# Reading an Interface: A Small Helical Binder on an HNH Endonuclease Family Protein

## The target and its site

The target is an HNH endonuclease family protein from an unclassified Pseudomonas, and the sequence shown may be one domain of it. Proteins of this family typically cut DNA.

Target sequence: MEHIAPSTEPAARPHGYGTYDETFKGEYLNCLGNYLLLSKPHNCAVGNIPFSEKLATYKHTFQQREIATFVSAGGLWDRDAIQVRHDKIVAALMAEL

The site combines a loop region, a helix and a chain end. Asn30, Cys31, Leu32, Tyr35 and Leu37 form a stretch that is largely greasy, with Met1 also at the site. A helix offers Gln83, His86, Ile89, Ala92, Leu93 and Glu96, and the chain ends at Leu97.

The binder is a 63-residue minibinder. Its N-terminal loop and first helix cover most of the site, and its third helix reaches the target's C-terminal end.

Starting binder, the first template: PPDLRNVSPEAARVLMVILQLLRSGNGKASPEEIERAQREVEEVPDDPEVKELIRRMIEKLKR

This is the structural model for those sequences.
């Protein structure tokens, strides 16, 4: 299981994620909208790299390829992108209950 | 309802696997997939209400 926006802010600038303020860290990094199922080797390979580089690797599953559809207007994986995906996942969970 | 805005990677993995199984065209998980989810939910470090949500979803897999 991967954090798309990594739990530790990357040193690179620009990194392509949101602003790592207390709200982003507390409410967005560990929500369902920021998690993605990856193989262990894929997860190890992408780690803490800028979003554009991660996105280029998201090619193998429907869930991986779908990530591009949630990206915000600036091409960022920020709180807005995370929130849209989170709401979709939660809605799908509620529909099954 | 539990707050899914702060969940462990373990909880997220189990929930997302179960959701994928529930939404498949056949709607049936193998006994092995169900048994694995039942074992995994007990090791999830999250609060009991998150674990209970996962258990509810496992019960949906059984029909």
């Amino acid at each position: 299981m991967e954090h798309i926006a990594p739990s530790t802010e990357p040193a690179a600038r620009p990194h392509g994620y949101g602003t790592y303020d207390e709200t982003f860290k507390g409410e967005y990094l560990n929500c369902l909208g920021n998690y993605l199922l990856l193989s262990k080797p894929h997860n190890c390979a992408v780690g803490n790299i800028p979003f554009s580089e991660k996105l280029a690797t998201y090619k193998h599953t429907f869930q991986q390829r779908e990530i591009a559809t949630f990206v915000s207007a600036g091409g960022l994986w920020d709180r807005d992108a995370i929130q849209v995906r989170h709401d979709k996942i939660v809605a799908a969970l509620m529909a099954e209950l | 309802p539990p707050d899914l805005r702060n969940v462990s990677p373990e909880a997220a993995r189990v929930l997302m696997v179960i959701l994928q199984l529930l939404r498949s065209g056949n709607g049936k998980a193998s006994p092995e997939e169900i048994e694995r989810a039942q074992r995994e939910v007990e090791e999830v470090p999250d609060d009991p209400e998150v674990k209970e949500l996962i258990r509810r979803m496992i019960e949906k897999l059984k029909r």

Every structure here is modelled, and every stated effect on binding comes from a computed interface score, not an experiment. Each mutant is compared with the current template, and it becomes the new template only if its predicted binding is better.

## The binder's loop and first helix

Q: In the template, Leu4 rests on target Leu32. Val7 pairs backbone to backbone with Asn30, makes a backbone hydrogen bond to Tyr35, and touches Leu32 and Tyr35. Explain how L4N + V7L changes binding to the target.

A: It is predicted to erode binding, so the template stays. Asn4 leaves Leu32 and only grazes His86. Leu7 keeps its backbone bonds and Leu32 but loses Tyr35. A likely reason is that polar asparagine is a poor partner for leucine, though the two substitutions are not separated.

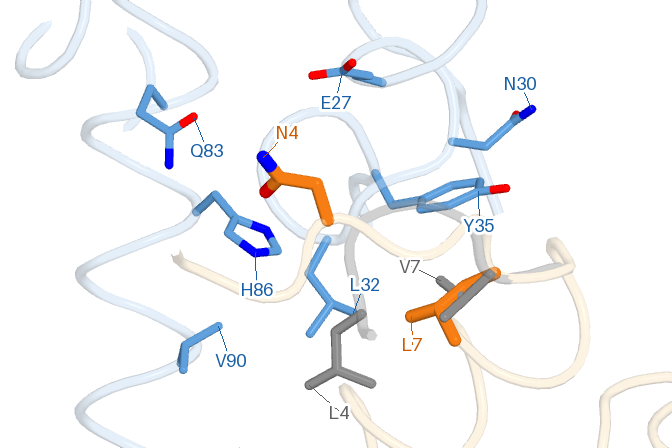
Close-up of L4N and V7L near target Leu32, Tyr35 and His86, with the old side chains gray, the new ones orange and the target's residues blue. Throughout, dashed lines are the polar contacts of just the one model drawn; the discussion ignores those that don't recur across predictions.

Q: Ala12 sits against Tyr35, Leu15 lightly touches Leu32 and Leu93, Leu19 covers Ala92 and Leu93, and Met57 covers Leu93 and Leu97. Should I expect A12S + L15P + L19H + M57I to leave binding to the target intact, or change it?

A: Change it, much for the worse, by prediction; the template stays. Ser12 still meets Tyr35, and Pro15 rests on Leu32. His19 gains a hydrogen bond to Gln63 and touches Ile89, but leaves Ala92 and Leu93. Ile57 keeps only faint contact. Proline inside a helix tends to disrupt it, which may weigh heavily here.

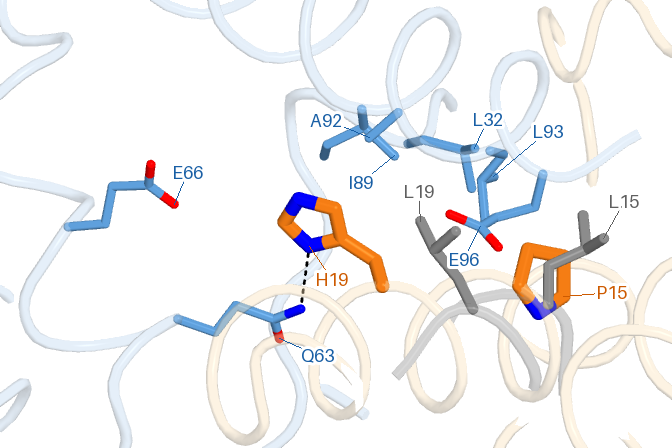
Close-up of L15P and L19H near target Leu32, Gln63, Ile89 and Leu93.

## The third helix at the target's C-terminal end

Q: Leu53 lies against Leu97. Lys60 does too, and its side chain hydrogen-bonds to the backbone of Leu97. Pick the right word for the L53I + K60E variant's binding: stronger or weaker?

A: Weaker, according to the model, and the template is unchanged. Ile53 has no lasting contact with the target, and Glu60 now lies against Glu96. Two negative charges side by side probably repel, although the loss at position 53 may contribute.

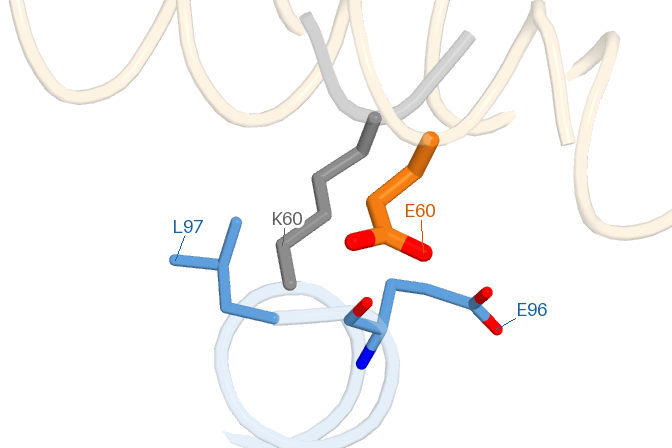
Close-up of K60E near target Glu96 and Leu97.

## Along the first helix and back to the loop

Q: Asn6 lightly touches Asn30, Met16 nestles among Met1, Tyr35, Leu37 and Ile89, Leu19 covers Ala92 and Leu93, and Asn26 touches nothing steadily. Explain how N6R + M16F + L19H + N26S changes binding to the target.

A: It weakens binding, the score predicts, and the template stays. Phe16 keeps all of methionine's neighbors and adds Leu32 and Arg85. His19 retains only Ile89, Arg6 grazes Glu27, and Ser26 remains idle. Meanwhile Val7 loses its backbone bonds to Asn30 and Tyr35. That loss may outweigh the extra aromatic contact, but no single substitution can be blamed.

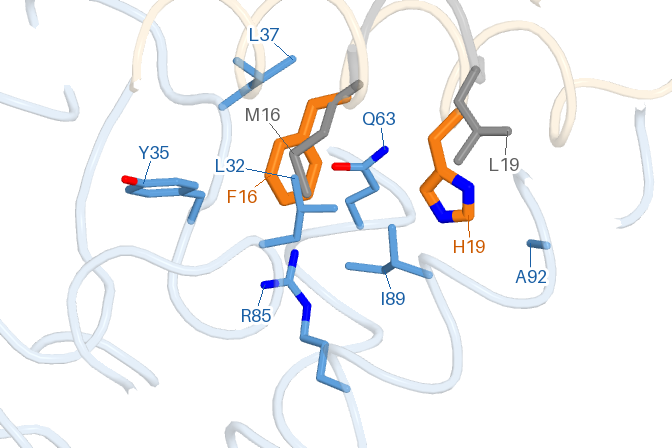
Close-up of M16F and L19H near target Leu32, Arg85, Ile89 and Ala92.

Q: Ala12 sits against Tyr35, and Gln20 barely reaches Leu37. Should I expect A12W + Q20S to leave binding to the target intact, or change it?

A: Expect a change, and a large one for the worse, in the prediction. The template stays. Trp12 touches both Leu32 and Tyr35, but Val7 loses Tyr35 and Ser20 touches nothing steadily. Tryptophan is probably too bulky for a place that alanine fills.

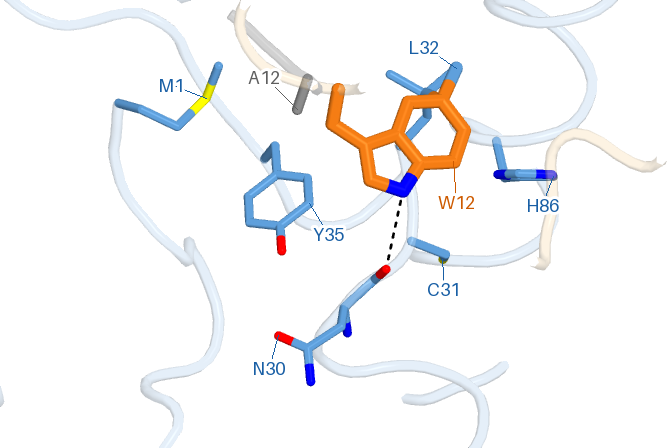
Close-up of A12W near target Leu32 and Tyr35.

Q: Val7 has its backbone bonds to Asn30 and Tyr35 and its contacts with Leu32 and Tyr35; Gln20 barely reaches Leu37. Pick the right word for the V7Y + Q20Y variant's binding: stronger or weaker?

A: Far weaker, as computed, so the template holds. Tyr7 only brushes Asn30, and its backbone bonds are gone. Tyr20 grazes Gln63, and Pro9 comes away from Tyr35. The larger ring at position 7 may not fit where valine does.

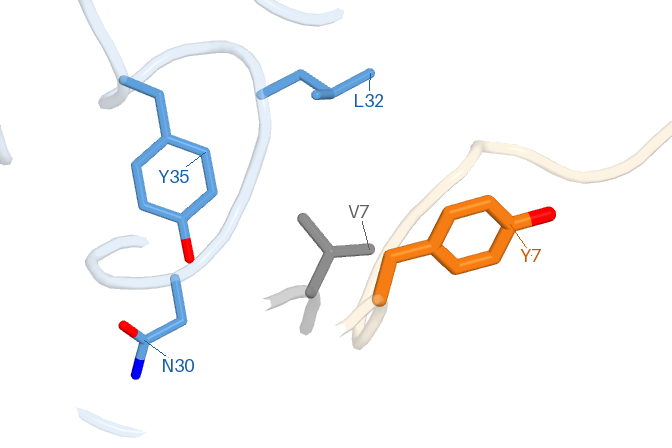
Close-up of V7Y near target Asn30, Leu32 and Tyr35.

Q: Val7 is placed as before, Leu22 lies on Glu96, Arg23 on Ala92 and Arg56 on Leu97. Explain how V7D + L22R + R23F + R56P changes binding to the target.

A: It is expected to damage binding badly, and the template stays. Arg22 forms a salt bridge with Glu96, and Phe23 reaches Phe62 as well as Ala92. But Asp7 and Pro56 have no steady contact at all. A charged aspartate suits the greasy surroundings of position 7 poorly, and the new salt bridge does not appear to compensate.

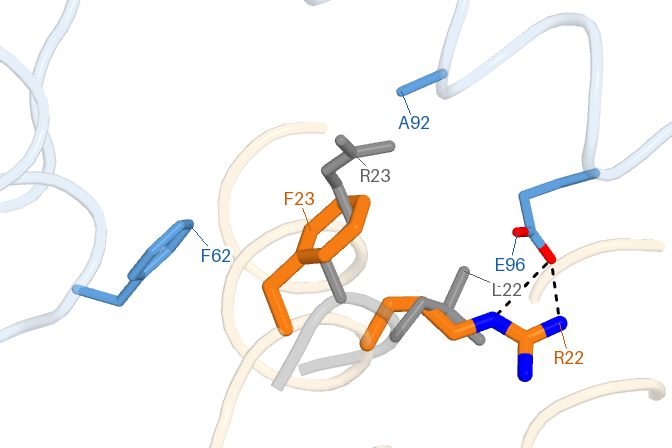
Close-up of L22R and R23F near target Phe62, Ala92 and Glu96, with the old binder laid onto the new pose.

## Where the helices meet Leu93 and Leu97

Q: Leu19 covers Ala92 and Leu93, while Met57 covers Leu93 and Leu97. Should I expect L19I + M57Q to leave binding to the target intact, or change it?

A: Change it, for the worse, the model predicts; the template stays. Gln57 gains a side-chain hydrogen bond to the backbone of Leu93 but gives up Leu97. Ile19 gives up Ala92. Nearby, Leu22, Leu53 and Lys60 also lose contacts. Polar glutamine probably replaces methionine's greasy contact incompletely.

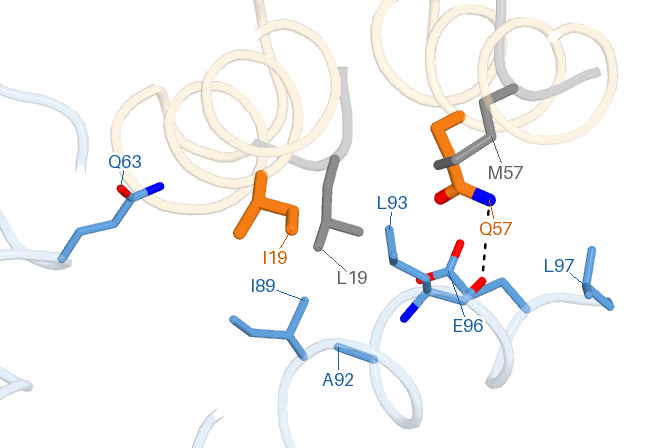
Close-up of L19I and M57Q near target Ala92, Leu93 and Leu97.

Q: Val7 holds Asn30, Leu32 and Tyr35, Ala12 meets Tyr35, Leu53 rests on Leu97, and Lys60 both touches Leu97 and hydrogen-bonds to its backbone. Pick the right word for the V7I + A12L + L53K + K60N variant's binding: stronger or weaker?

A: Weaker, by prediction, with the template unchanged. Ile7 has no steady contact here, Leu12 adds Leu32 to Tyr35, Lys53 grazes Leu97, and the Asn60 side chain bonds to the backbone of Glu96. Pro9 and Leu19 also lose their contacts. The larger Leu12 may crowd the loop, but the mutant does not isolate it.

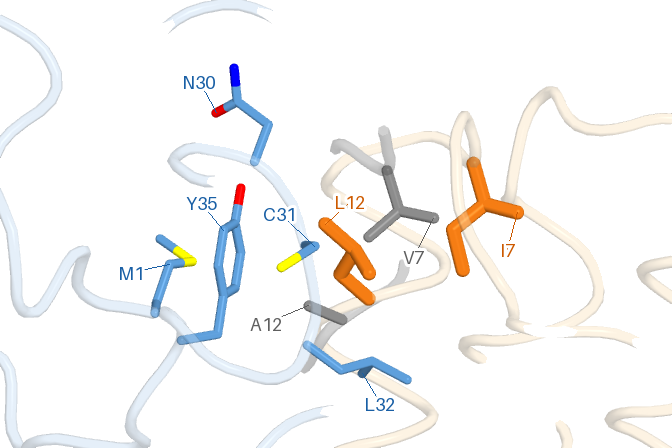
Close-up of V7I and A12L near target Asn30, Leu32 and Tyr35.

## The loop, Met1 and Tyr35

Q: The Arg5 side chain hydrogen-bonds to the backbone of Glu27 and to Gln83. Asn6 and Ser8 lightly touch Asn30 and Tyr35 respectively, and Arg56 lies on Leu97. Explain how R5H + N6Y + S8L + R56V changes binding to the target.

A: It lowers predicted binding, so the template stays. Tyr6 settles on Asn30, while Leu8 and Val56 make only faint contacts. His5 merely grazes Glu27, Asn30 and Cys31. Histidine is shorter than arginine, which may explain why both hydrogen bonds vanish.

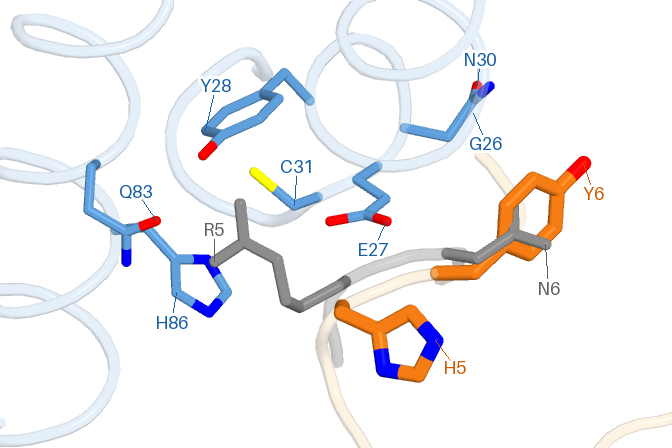
Close-up of R5H and N6Y near target Glu27, Asn30 and Gln83.

Q: Arg13 lies along Met1 and Leu37, and Leu53 rests on Leu97. Should I expect R13Q + L53V to leave binding to the target intact, or change it?

A: A change for the worse is predicted, and the template stays. Gln13 gains a side-chain hydrogen bond to the backbone of Met1 but no longer reaches Leu37. Val53 has no steady contact. Both new side chains are shorter, which probably costs coverage.

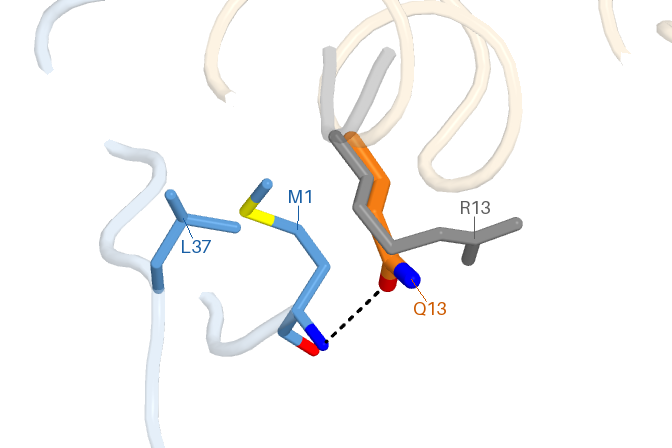
Close-up of R13Q near target Met1 and Leu37.

Q: Val7 holds Asn30, Leu32 and Tyr35, and Leu15 lightly touches Leu32 and Leu93. Pick the right word for the V7I + L15I variant's binding: stronger or weaker?

A: Stronger, in the prediction. This mutant becomes the template, so Ile7 and Ile15 are carried forward. Ile7 keeps its backbone bonds and Leu32, though not its side-chain contact with Tyr35, and Ile15 still grazes Leu32. Leu19 and Leu53 each lose a contact, so the contact pattern does not explain the gain.

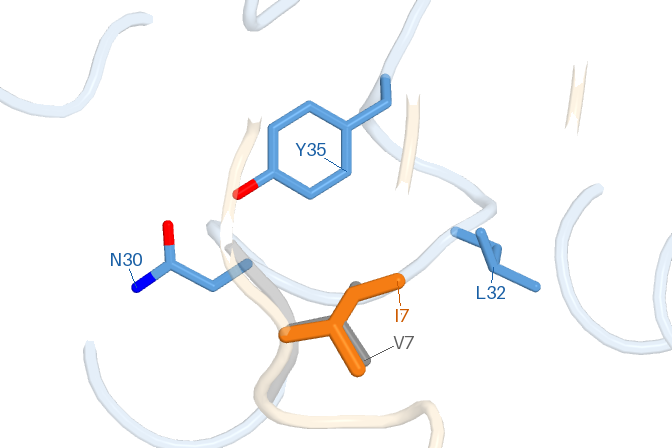
Close-up of V7I near target Asn30, Leu32 and Tyr35.

Q: In the new template, Ile7 has backbone bonds to Asn30 and Tyr35 and rests on Leu32, while Pro9 covers Met1 and Tyr35. Explain how I7V + P9G changes binding to the target.

A: It leaves predicted binding about as it was, and the template is kept. Val7 retains the backbone bonds but not Leu32. Gly9 loses proline's contacts and gains a backbone hydrogen bond to Tyr35, which may offset part of the loss.

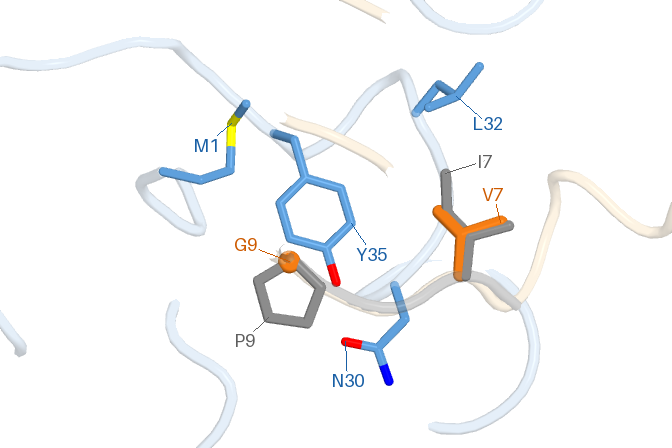
Close-up of I7V and P9G near target Met1, Leu32 and Tyr35.

Q: Arg5 bonds to Glu27's backbone and to Gln83, Asn6 grazes Asn30, Ile7 is placed as above, and Met16 touches Met1, Leu37 and Ile89. Should I expect R5H + N6L + I7Y + M16F to leave binding to the target intact, or change it?

A: Change it, much for the worse, the score predicts; the template stays. Leu6 rests on Glu27 and Asn30, and Tyr7 keeps all of isoleucine's contacts. Phe16 touches more residues, though not Leu37, and its backbone bonds to Gln63. His5, however, only grazes Cys31 and His86. Losing arginine's two hydrogen bonds is one plausible cause among four substitutions.

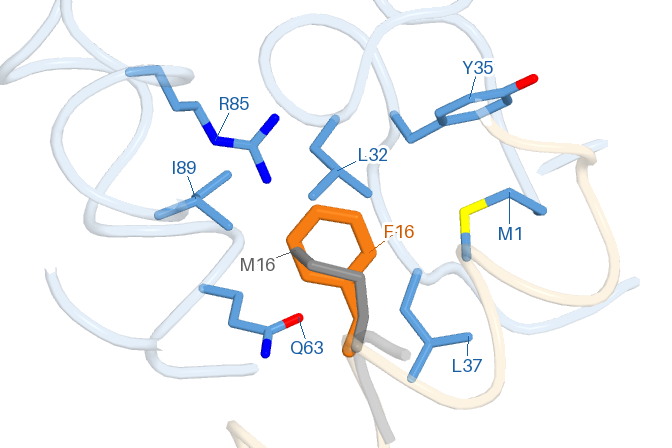
Close-up of M16F near target Met1, Leu32, Leu37 and Ile89.

## From Leu32 to the far helix

Q: Leu4 pairs backbone to backbone with Leu32 and rests on it. Pro9 covers Met1 and Tyr35, Arg13 covers Met1 and Leu37, and Met57 touches Leu93. Pick the right word for the L4H + P9W + R13W + M57W variant's binding: stronger or weaker?

A: Much weaker, as modelled, and the template remains. Trp9 adds His3, and Trp57 adds Leu97 and a side-chain bond to Leu93's backbone. Yet Trp13 loses Leu37, His4 leaves Leu32 for His86, and Ile7 loses its backbone bonds. Three bulky tryptophans probably disturb the fit, though their shares cannot be told apart.

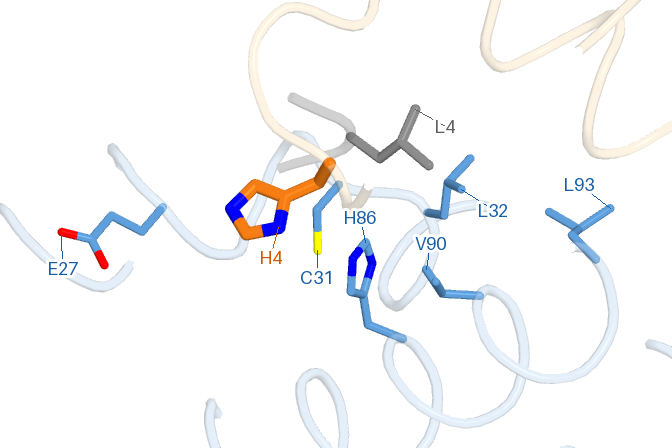
Close-up of L4H near target Leu32 and His86.

Q: Asn6 grazes Asn30, Ala12 sits against Met1 and Tyr35, Leu19 lies on Ala92, and Leu53 lightly touches Leu93 and Leu97. Explain how N6D + A12G + L19F + L53F changes binding to the target.

A: It reduces binding, according to the prediction, and the template stays. Phe19 spans Ile89, Ala92 and Leu93, and Phe53 covers Met94 and Leu97. Asp6 and Gly12 make only faint contacts, while Pro9, Arg13 and Met16 each lose one. Glycine has no side chain to fill alanine's place, and this may offset the aromatic gains.

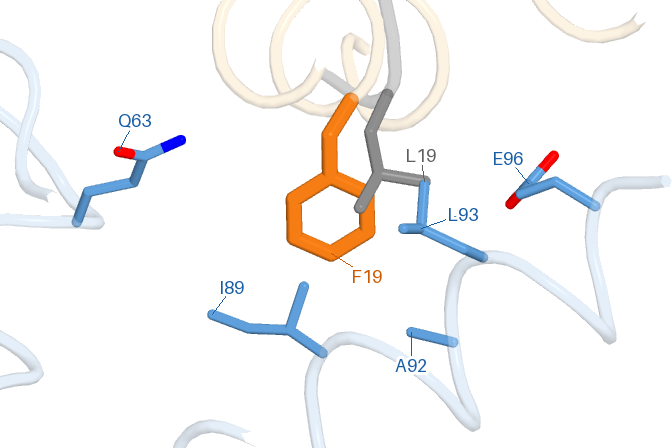
Close-up of L19F near target Ile89, Ala92 and Leu93.

Q: Leu4 pairs with Leu32 and rests on it, and Met57 touches Leu93. Should I expect L4A + M57Y to leave binding to the target intact, or change it?

A: A large change for the worse is expected; the template stays. Ala4 still touches Leu32 but loses the backbone pairing. Tyr57 gains Glu96, Leu97 and a side-chain bond to Leu93's backbone, while Arg23 and Arg56 each lose a contact. Alanine offers less greasy surface than leucine, a likely part of the cost.

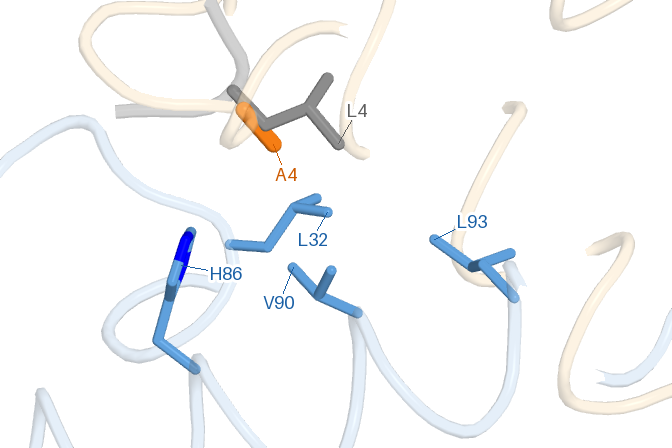
Close-up of L4A near target Leu32.

Q: Pro9 covers Met1 and Tyr35, and Arg23 lies against Ala92 and Glu96. Pick the right word for the P9V + R23E variant's binding: stronger or weaker?

A: Far weaker, by prediction, and the template is unchanged. Val9 keeps Tyr35 but not Met1. Glu23 moves to Phe62, close to the like charge of Glu66, and the loop loses Ile7's backbone bonds. Swapping a positive charge for a negative one beside an acidic surface is the likeliest problem.

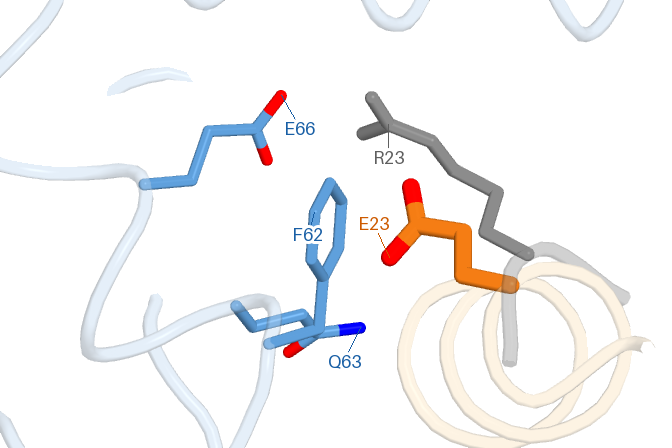
Close-up of R23E near target Phe62 and Glu66, with the old binder laid onto the new pose.

Q: Pro1, Gln38 and Glu52 have no steady contact with the target. Lys60 touches Leu97 and its side chain hydrogen-bonds to that residue's backbone. Explain how P1G + Q38E + E52A + K60R changes binding to the target.

A: It boosts predicted binding, and all four substitutions enter the template. Arg60 now bonds through its side chain to the backbone of Glu96, while Gly1, Glu38 and Ala52 still touch nothing steadily. A positive charge suits the neighborhood of Glu96, but lysine has that too, so the contacts do not account for the gain.

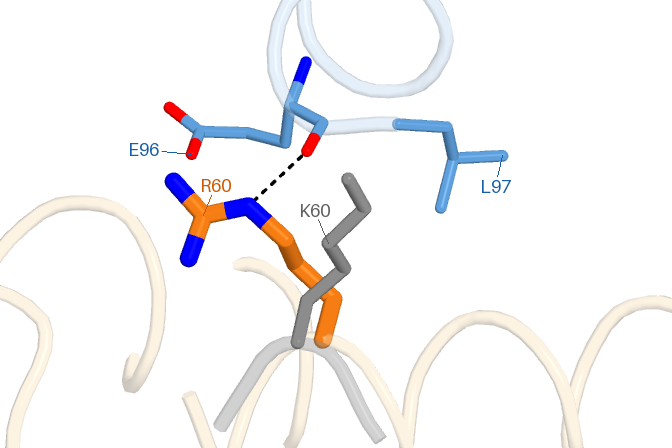
Close-up of K60R near target Glu96 and Leu97.

## The whole interface

The last template is the best design overall. It carries V7I, L15I, P1G, Q38E, E52A and K60R, and its predicted binding is far better than the starting design's.

Final binder: GPDLRNISPEAARVIMVILQLLRSGNGKASPEEIERAEREVEEVPDDPEVKALIRRMIERLKR

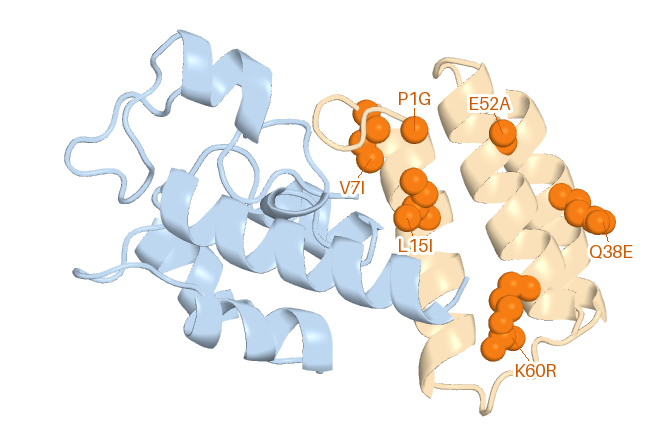
The whole final complex, with the target pale blue, the binder pale orange and the side chains that differ from the start shown as orange spheres.

## What this target wants from a binder

The predictions favor a greasy loop anchored by its backbone. Position 4 suits leucine against Leu32; asparagine, histidine and alanine all come with losses. Position 7 suits valine or isoleucine, provided the backbone bonds to Asn30 and Tyr35 hold. Leucine, tyrosine and aspartate there appear only in weaker mutants. Arginine at position 5 looks valuable for its bonds to Glu27 and Gln83, since both mutants with histidine fall.

On the first helix, alanine fits position 12 beside Tyr35: serine, glycine, leucine and tryptophan all accompany losses. Methionine at 16 and leucine at 19 also look best kept, because added contacts from phenylalanine bring no predicted gain. Arginine at 13 serves Met1 and Leu37. Position 9 seems more forgiving, as glycine is tolerated alongside I7V.

Near Glu96 and Leu97, the predictions favor methionine at 57 and a positive side chain at 60, and they speak against acidic residues at 23 and 60. Proline within the helices is also best avoided. Most of these substitutions are tested in company, so each lesson is a leaning, not a proof. A new contact, even a salt bridge, is no guarantee of better predicted binding if the loop or its neighbors lose their hold.